Start with a leucine on a surface loop of the target, in acidic company: an aspartate two positions further along the same loop, and a glutamate on a nearby helix. A binder here has to suit both grease and negative charge. The target is an acyl carrier protein from Actinomycetes, one of the small proteins that carry growing acyl chains during biosynthesis. The binder is a nanobody. Every structure and every binding result in this talk came out of a computer; none was measured at the bench.

Target sequence: MSDSLRAWLVDAVAGYLGLPPAQVGTDVALRSLGFDSVHAMGLCVDIEERWGILVDPTLAWDFPTIDTIVAHLGGQVGPTTRRPDGPGADPGPPGHRGPTAGRSSS
Starting nanobody sequence: QVQLVESGGGLVQPGGSLRLSCAASGFTSPIYSMGWYRQAPGKQRELVARFYRFGFTTYADSVKGRFTISGDNAKNTVYLQMNSLKPEDTAVYYCNAAQRSSPGIYIREDYWGQGTQVTVSS

The predicted pose of the binder on its target:
């Protein structure tokens, strides 16, 4: 669970920042990598789509590293909230694939 | 009692416009996001657009550039402006509201309206 969430967060943050995943240290403050409020809003939407939970954009300021986010959310999502290896699974309402594709293409 | 009331559906010619509204009432906690889904006969319900209370919006690829979602957090109301309508936009449009179960729990709870018919016919 936590390893799956951690790996997913590394890939997501790398995508937002245009960095190789290897450059996204899980113990590094996200703001020091250039992570901003717009990235934080997009992260909330992506977390909802993948993990089915509703987080606020202040998450990355309250828990400033990937490791601290994992520690916080790992206790909240539980082992059955989402399948870690099923990114194509519909996490909520039917047809819920559009929002991520729309953001990616803009 | 939680209630979502859609309005603004109807019959329109291709290329025309419609504006949908959805007003939410009876919520005791802030609504996290509101959105529009649609379902055509024989098809799966799909997300059209979603408005988050922090101001972020999302769109399905099939409606980008033609539809605009906006929200009024103070009124718990969301609007969908639909321009350049096509026959393939014909569907029942459902309003959705999502909120957390409680302040310490991130689990999503969904609420749905009864739907409003949009028909685009030549």
């Amino acid at each position: 669970m936590s390893d799956s969430l951690r790996a997913w967060l590394v890939d997501a943050v790398a995508g937002y920042l245009g960095l190789p995943p290897a450059q996204v240290g899980t113990d590094v403050a996200l703001r020091s990598l250039g992570f901003d409020s717009v990235h934080a809003m997009g992260l909330c939407v992506d977390i909802e789509e993948r993990w089915g939970i509703l987080v606020d954009p202040t998450l990355a300021w309250d828990f400033p590293t990937i490791d601290t986010i994992v520690a916080h959310l790992g206790g909240q999502v539980g082992p059955t909230t989402r399948r870690p290896d099923g990114p194509g699974a519909d996490p909520g309402p039917p047809g819920h694939r559009g929002p991520t594709a729309g953001r990616s293409s803009s | 009692q939680v209630q979502l009331v859609e309005s603004g559906g109807g019959l329109v010619q291709p290329g025309g416009s419609l504006r949908l509204s959805c007003a939410a009432s009876g919520f005791t906690s802030p609504i996290y996001s509101m959105g529009w889904y649609r379902q055509a006969p024989g098809k799966q319900r799909e997300l059209v657009a979603r408005f988050y209370r922090f101001g972020f919006t999302t769109y399905a690829d099939s409606v980008k550039g033609r539809f605009t979602i906006s929200g009024d957090n103070a009124k718990n109301t969301v609007y969908l402006q639909m321009n350049s309508l096509k026959p393939e936009d014909t569907a029942v449009y459902y309003c959705n509201a999502a909120q957390r179960s409680s302040p310490g729990i991130y689990i999503r709870e969904d609420y749905w309206g009864q739907g409003t018919q949009v028909t685009v016919s030549s």

Numbers simply count along each chain, not by an antibody scheme. The leucine is L54, the aspartate D56 and the glutamate E48.

In the starting model, the binder's R100 packed on L54, hydrogen-bonded to its backbone and formed a salt bridge with D56. Its R108 paired with E48 and also packed on L54. Binder Y106 lay across I53, L54, V55, H72, L73 and Q76 of the target, while Y32 covered L54 and V55. From the second binding loop, Y52, F54 and F56 met the helix residues M41, C44 and V45, with Y52 also hydrogen-bonding to E48. W112 rested on the target's P93.

## Trial 1: Q99L + R100M

Both substitutions fell in the third binding loop. Q99 made only slight contact with the target's L54; its neighbor R100 held L54 and the charge of D56.

Computed binding went down. L99 still made only slight contact, and M100 kept the packing on L54 but lost the hydrogen bond and salt bridge. Methionine carries no charge to offer D56, which probably mattered.

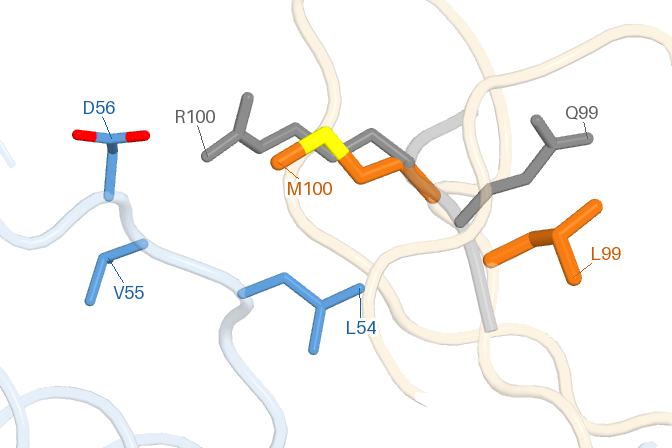
Binder substitutions R100M and Q99L near target residues L54, V55 and D56, with old side chains in gray, new ones in orange and the target in blue. Throughout, dashed lines are the polar contacts of just the one model drawn; the text counts only contacts that most of the models share.

## Trial 2: S101A + I107M

Two more positions in the third loop changed. S101 had no steady contact with the target, and I107 only brushed I53.

This pair was predicted to strengthen binding, so both substitutions were carried forward. A101 still touched nothing steadily, but M107 now packed on the target's T81. The binder's G104 gained a backbone hydrogen bond to Q76, while F56 lost its packing on G42. Methionine's longer, flexible side chain may have helped, though the trial can't separate the two changes.

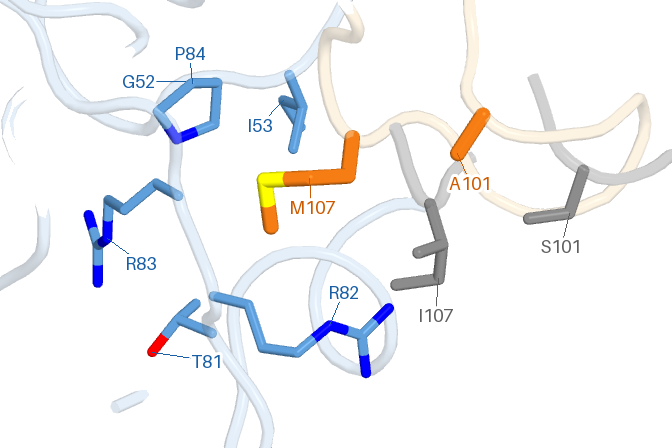
Binder substitutions I107M and S101A near target residues G52, I53, T81, R82, R83 and P84.

## Trial 3: F56L + Y106G

In the best design so far, F56 packed on the target's M41 and V45. Y106 covered I53, V55, H72, L73 and Q76, and its side chain hydrogen-bonded to H72. Its backbone bonded to L54 and Q76.

By the model, the variant was less likely to bind. L56 made only light contact with M41 and V45, and G106 kept just the backbone pairing with L54. Glycine has no side chain to fill that broad patch, a likely part of the loss.

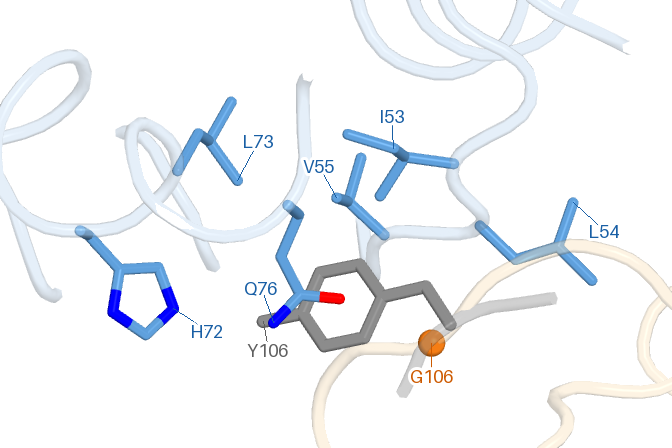
Binder substitution Y106G near target residues I53, L54, V55, H72, L73 and Q76.

## Trial 4: M107I + R108N

M107 packed on the target's T81. Next to it, R108 formed a salt bridge with E48, packed on L54 and shared a backbone hydrogen bond with G52.

Computed binding dropped sharply. The model did not settle on a trustworthy placement, so there are no new contacts to report. Isoleucine had already sat at 107 in the starting design, which makes R108N the likelier culprit: asparagine is neutral and can't pair with E48's charge.

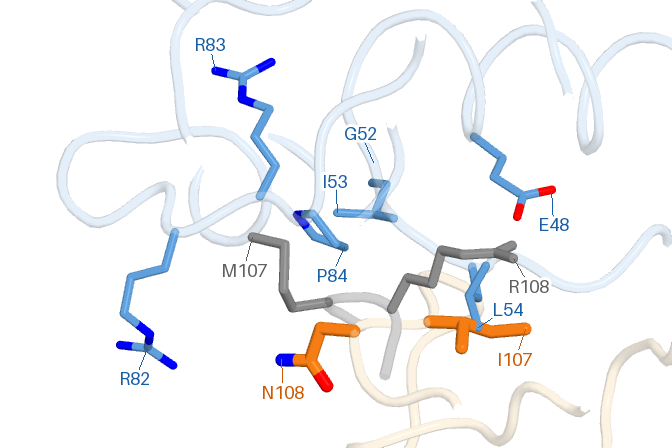
Binder substitutions R108N and M107I, laid onto the earlier design's pose, near target residues E48, G52, I53, L54, R82, R83 and P84.

## Trial 5: Y106L + R108V

Here the tyrosine spread over I53, V55, H72, L73 and Q76 changed together with the arginine paired to the target's E48.

The double substitution was predicted to weaken binding severely, again without a dependable pose. Valine, like asparagine, has no positive charge for E48, which probably contributed. How much Y106L added can't be told from this pair.

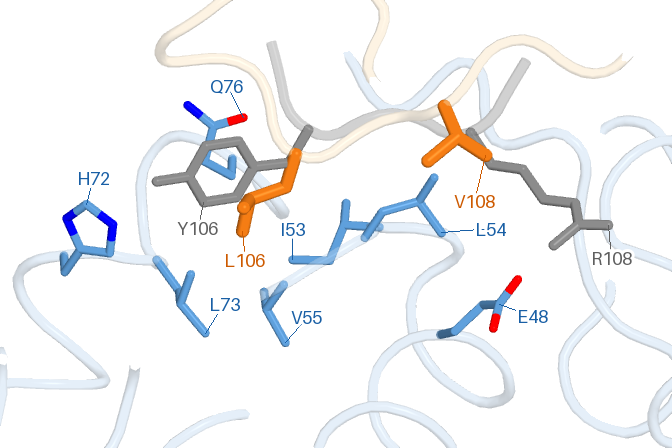
Binder substitutions Y106L and R108V, laid onto the earlier design's pose, near target residues E48, I53, L54, V55, H72, L73 and Q76.

## Trial 6: Y52V + F56Y

Attention moved to the second binding loop. Y52 packed on the target's V45 and hydrogen-bonded to E48; F56 packed on M41 and V45.

The model made this variant much less likely to bind, and its placement could not be trusted. Valine can pack on V45, but its side chain can't hydrogen-bond to E48. That is a plausible part of the cost, with F56Y's share unknown.

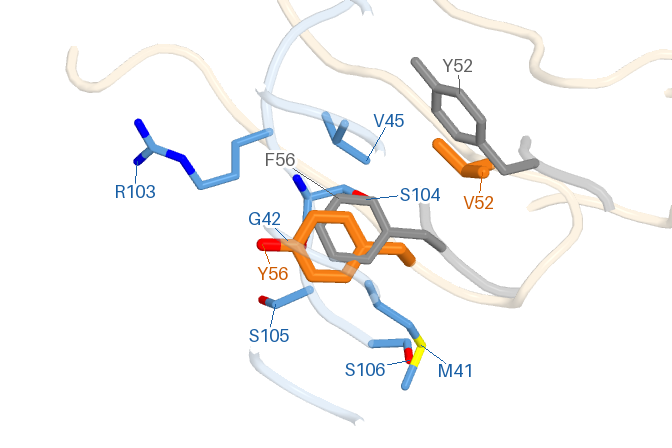
Binder substitutions F56Y and Y52V near target residues M41, G42, V45, R103, S104, S105 and S106.

## Trial 7: Y52F + F56N

The same two positions changed again, from the same contacts: Y52 on V45 and E48, F56 on M41 and V45 of the target.

Down went computed binding, and by a wide margin, with no reliable pose. Phenylalanine kept the ring at 52 but lost the hydroxyl, and asparagine put a polar group where the target offers M41 and V45. Either could have hurt.

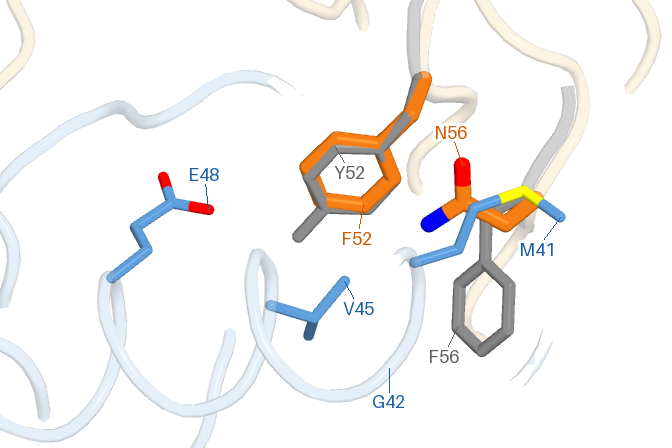
Binder substitutions F56N and Y52F, laid onto the earlier design's pose, near target residues M41, G42, V45 and E48.

## Trial 8: A98R + E109R

Back in the third loop, A98 only grazed the target's L54, and E109 had no steady contact.

By the model, this version was more likely to bind, and both arginines were carried forward. R98 packed on E48 and formed a salt bridge with it, while Y52 gave up its hydrogen bond to that glutamate. R109 still had no steady partner. Opposite charges at 98 and E48 offer a simple reason, although E109R wasn't tested alone.

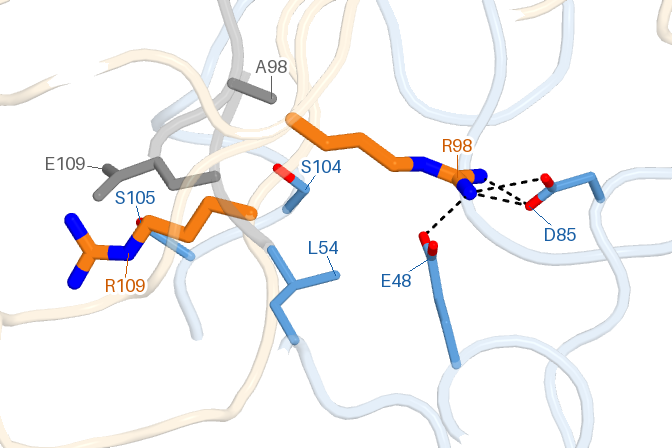
Binder substitutions A98R and E109R near target residues E48, L54, D85, S104 and S105.

## Trial 9: Y32K + R100G

Y32, in the first binding loop, packed on the target's L54 and V55 and hydrogen-bonded to the backbone of V55. R100 held L54 and D56.

Together the substitutions were predicted to weaken binding by a large margin. K32 did form a salt bridge with D56, but G100 barely met L54, and Y106 lost its contacts with I53, V55 and H72. One charge pair was exchanged for another, so the lost packing is the likelier problem.

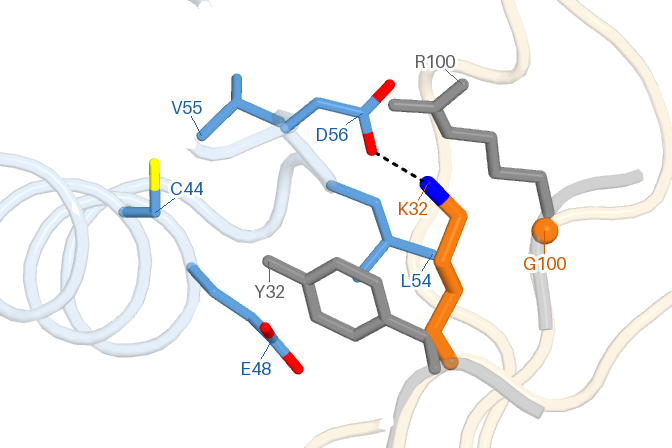
Binder substitutions Y32K and R100G near target residues C44, E48, L54, V55 and D56.

## Trial 10: Y52W + R109N

In the best design so far, Y52 packed on the target's V45, and R109 had no steady contact.

Computed binding was essentially unchanged, so neither substitution was carried forward. W52 stayed on V45 and hydrogen-bonded to E48; N109 touched nothing steadily. Tryptophan is also a large aromatic with a polar group, which may be why it was tolerated.

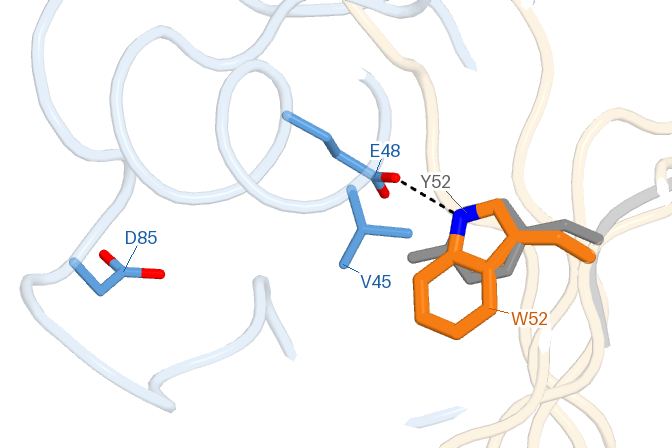
Binder substitution Y52W near target residues V45, E48 and D85.

## Trial 11: I105F + Y111R

I105 made slight contact with the target's Q76, and Y111 made none that held.

The model judged this pair less likely to bind. F105 still only skimmed Q76, and R111 found no steady partner. The pose shifted, but the listed contacts don't explain the drop.

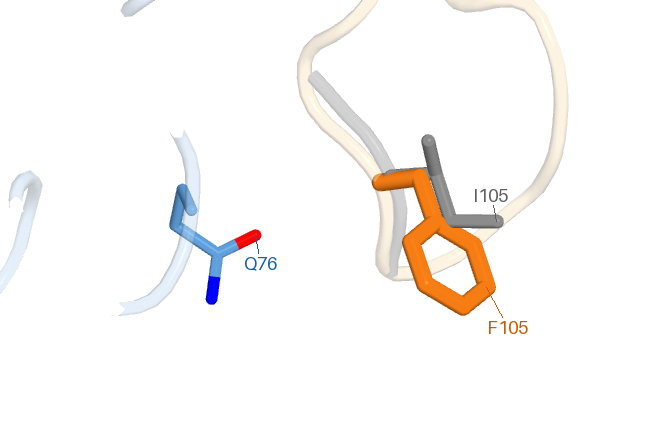
Binder substitution I105F near target residue Q76, with the old binder laid onto the new pose.

## Trial 12: Y32V + R109M

Y32 still packed on the target's L54 and V55 and bonded to V55's backbone, while R109 remained without a steady contact.

This combination was predicted to weaken binding. V32 kept only L54, and M109 gained nothing. Elsewhere, Y52 regained its hydrogen bond to E48, but R108 lost its salt bridge there. Valine's side chain can't replace the tyrosine's hydrogen bond, a likely part of the cost.

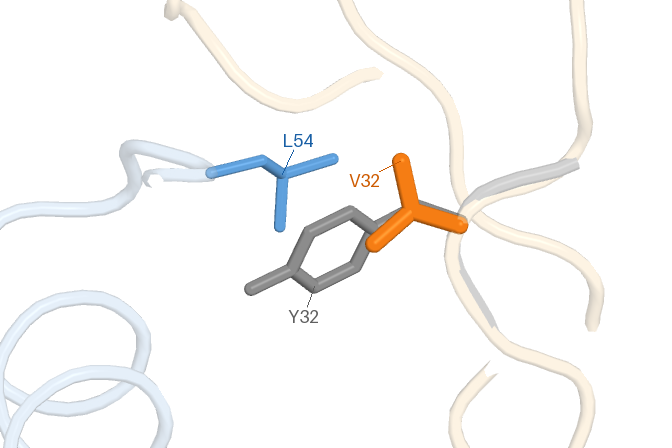
Binder substitution Y32V near target residue L54, with the old binder laid onto the new pose.

## Trial 13: F56L + I105S

F56 packed on the target's M41 and V45, and I105 slightly touched Q76.

Up went computed binding, and both substitutions joined the best design so far. L56 kept M41 and V45 and added R103 and S104. S105 had no steady contact, and Y106 lost its backbone hydrogen bond to Q76. Leucine is smaller than phenylalanine but still greasy, which may have suited this patch; I105S could have contributed too.

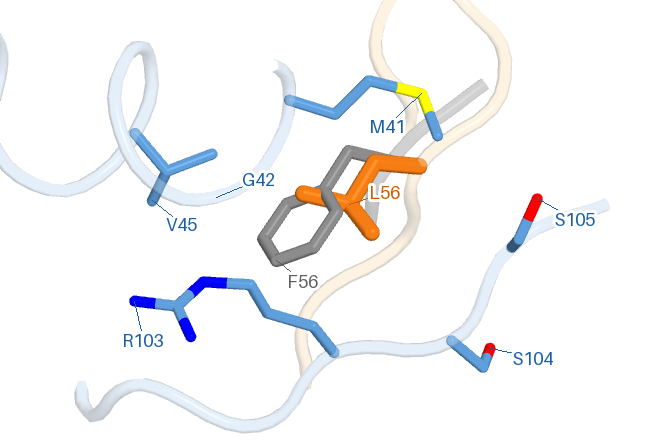
Binder substitution F56L near target residues M41, G42, V45, R103, S104 and S105.

## Trial 14: T57D + R98Y

T57 made two kinds of hydrogen bond to the target's S104, one between backbones and one through its side chain. R98 paired with E48 and packed on L54.

By the model, binding became less likely. D57 lost its steady contacts. Y98 hydrogen-bonded to E48 and packed on E48 and L54, but tyrosine is neutral, so the salt bridge was gone. That probably counted, alongside the loss at 57.

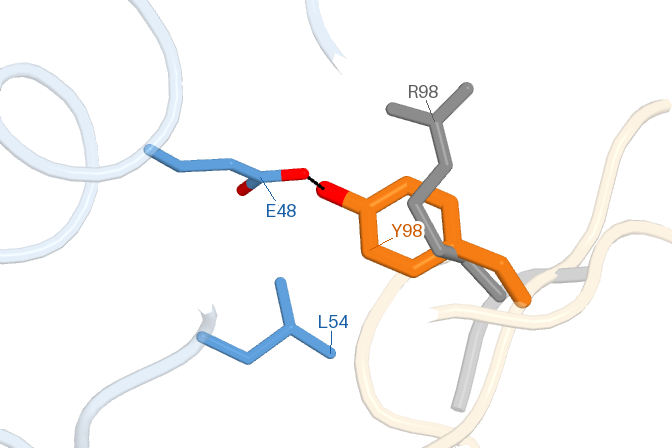
Binder substitution R98Y near target residues E48 and L54.

## Trial 15: Y32M + T57N

Y32 again offered its packing on L54 and V55 and its bond to V55's backbone; T57 held the target's S104.

Computed binding fell. M32 kept only L54, N57 held nothing steadily, and R108 lost its salt bridge with E48. As with valine, methionine's side chain could not supply the tyrosine's hydrogen bond, though T57N clouds the accounting.

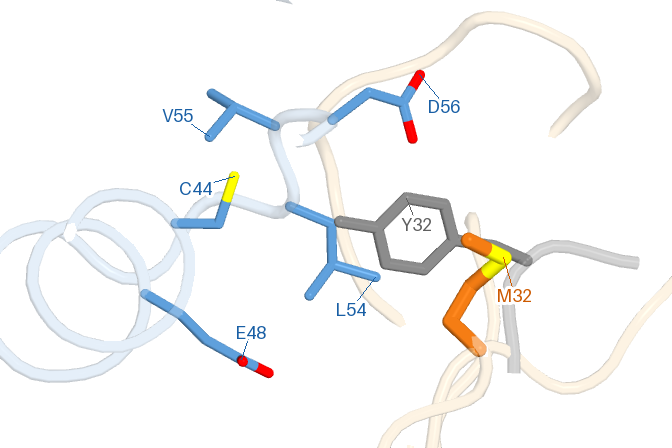
Binder substitution Y32M near target residues C44, E48, L54, V55 and D56.

## Trial 16: R98D + D110E

R98 paired with the target's E48 and packed on L54, while D110 had no steady contact.

The pair was predicted to weaken binding drastically, and no pose could be relied on. Aspartate turns a positive charge negative near E48, so repulsion is the likely reason.

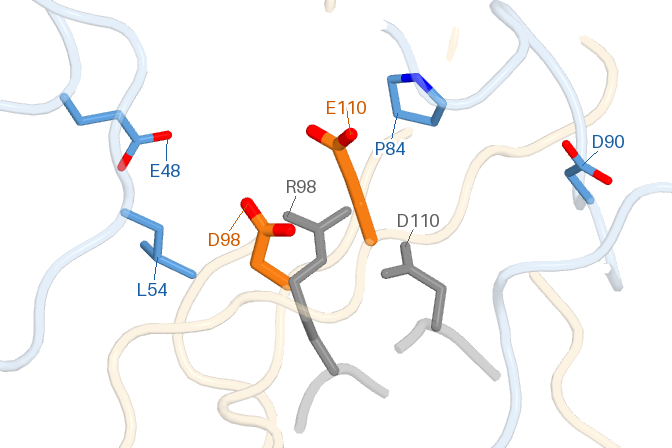
Binder substitutions R98D and D110E near target residues E48, L54, P84 and D90.

## Trial 17: Y106M + D110N

Y106 packed on I53, V55, H72, L73 and Q76, with hydrogen bonds to H72 and L54's backbone. D110 had no steady contact with the target.

Computed binding barely moved, and the best design so far stayed in place. M106 kept I53, H72, L73, Q76 and the backbone pairing, but lost V55 and the side-chain bond to H72. N110 gained a hydrogen bond to D85. Methionine's long, greasy side chain probably preserved enough of the packing.

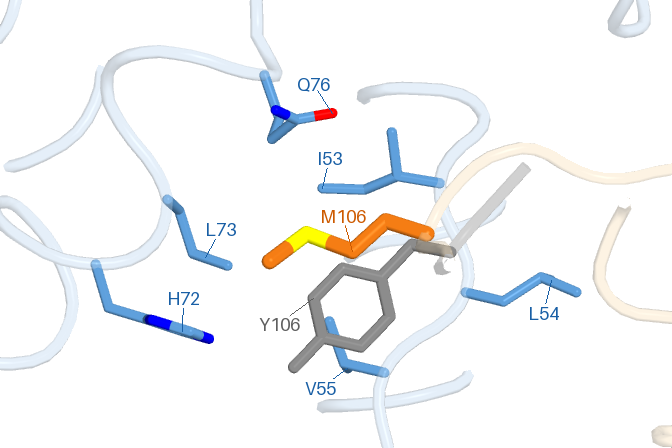
Binder substitution Y106M near target residues I53, L54, V55, H72, L73 and Q76.

## The best design

The overall best was the design from trial 13, carrying S101A, I107M, A98R, E109R, F56L and I105S. Its computed binding was far stronger than the start's, and its predicted interface was confident.

Final nanobody sequence: QVQLVESGGGLVQPGGSLRLSCAASGFTSPIYSMGWYRQAPGKQRELVARFYRFGLTTYADSVKGRFTISGDNAKNTVYLQMNSLKPEDTAVYYCNARQRASPGSYMRRDYWGQGTQVTVSS

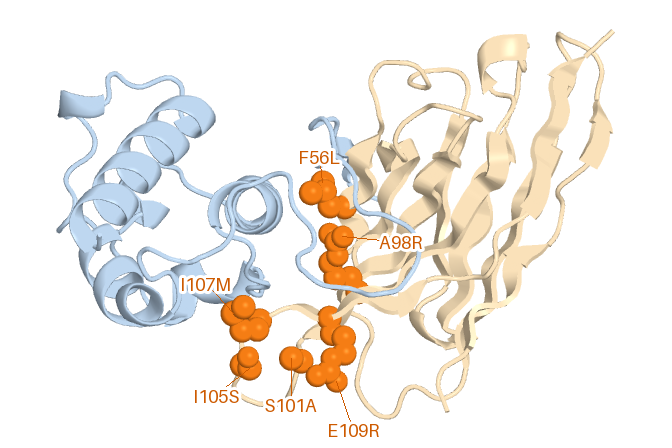
The whole final complex, with the target in pale blue, the binder in pale orange and the side chains that differ from the start as orange spheres.

## What this target wants from a binder

The predictions favor positive charge around the target's E48 and D56. Arginine is the best-supported choice at binder positions 98, 100 and 108: every replacement tried there came with weaker computed binding, though always alongside another substitution. Acid at 98 looks especially risky.

At 106, favor a large side chain that covers I53, H72, L73 and Q76. Tyrosine and methionine scored alike, so an aromatic ring doesn't seem essential; avoid glycine. Leucine remains unresolved, because it was tried only with R108V.

At 32, keep tyrosine, which packs on L54 and V55 and bonds to V55's backbone. Lysine, valine and methionine all came with losses. At 52, favor a large aromatic that can also hydrogen-bond: tyrosine or tryptophan, rather than valine or phenylalanine. At 56, leucine is favored beside M41 and V45, while tyrosine and asparagine remain doubtful because Y52 changed with them. At 57, threonine's bonds to S104 look worth keeping.

Finally, treat 105 and 109 with caution. Their substitutions traveled with others, and their direct contacts were slight or absent, so the predictions support the combinations more firmly than any single change.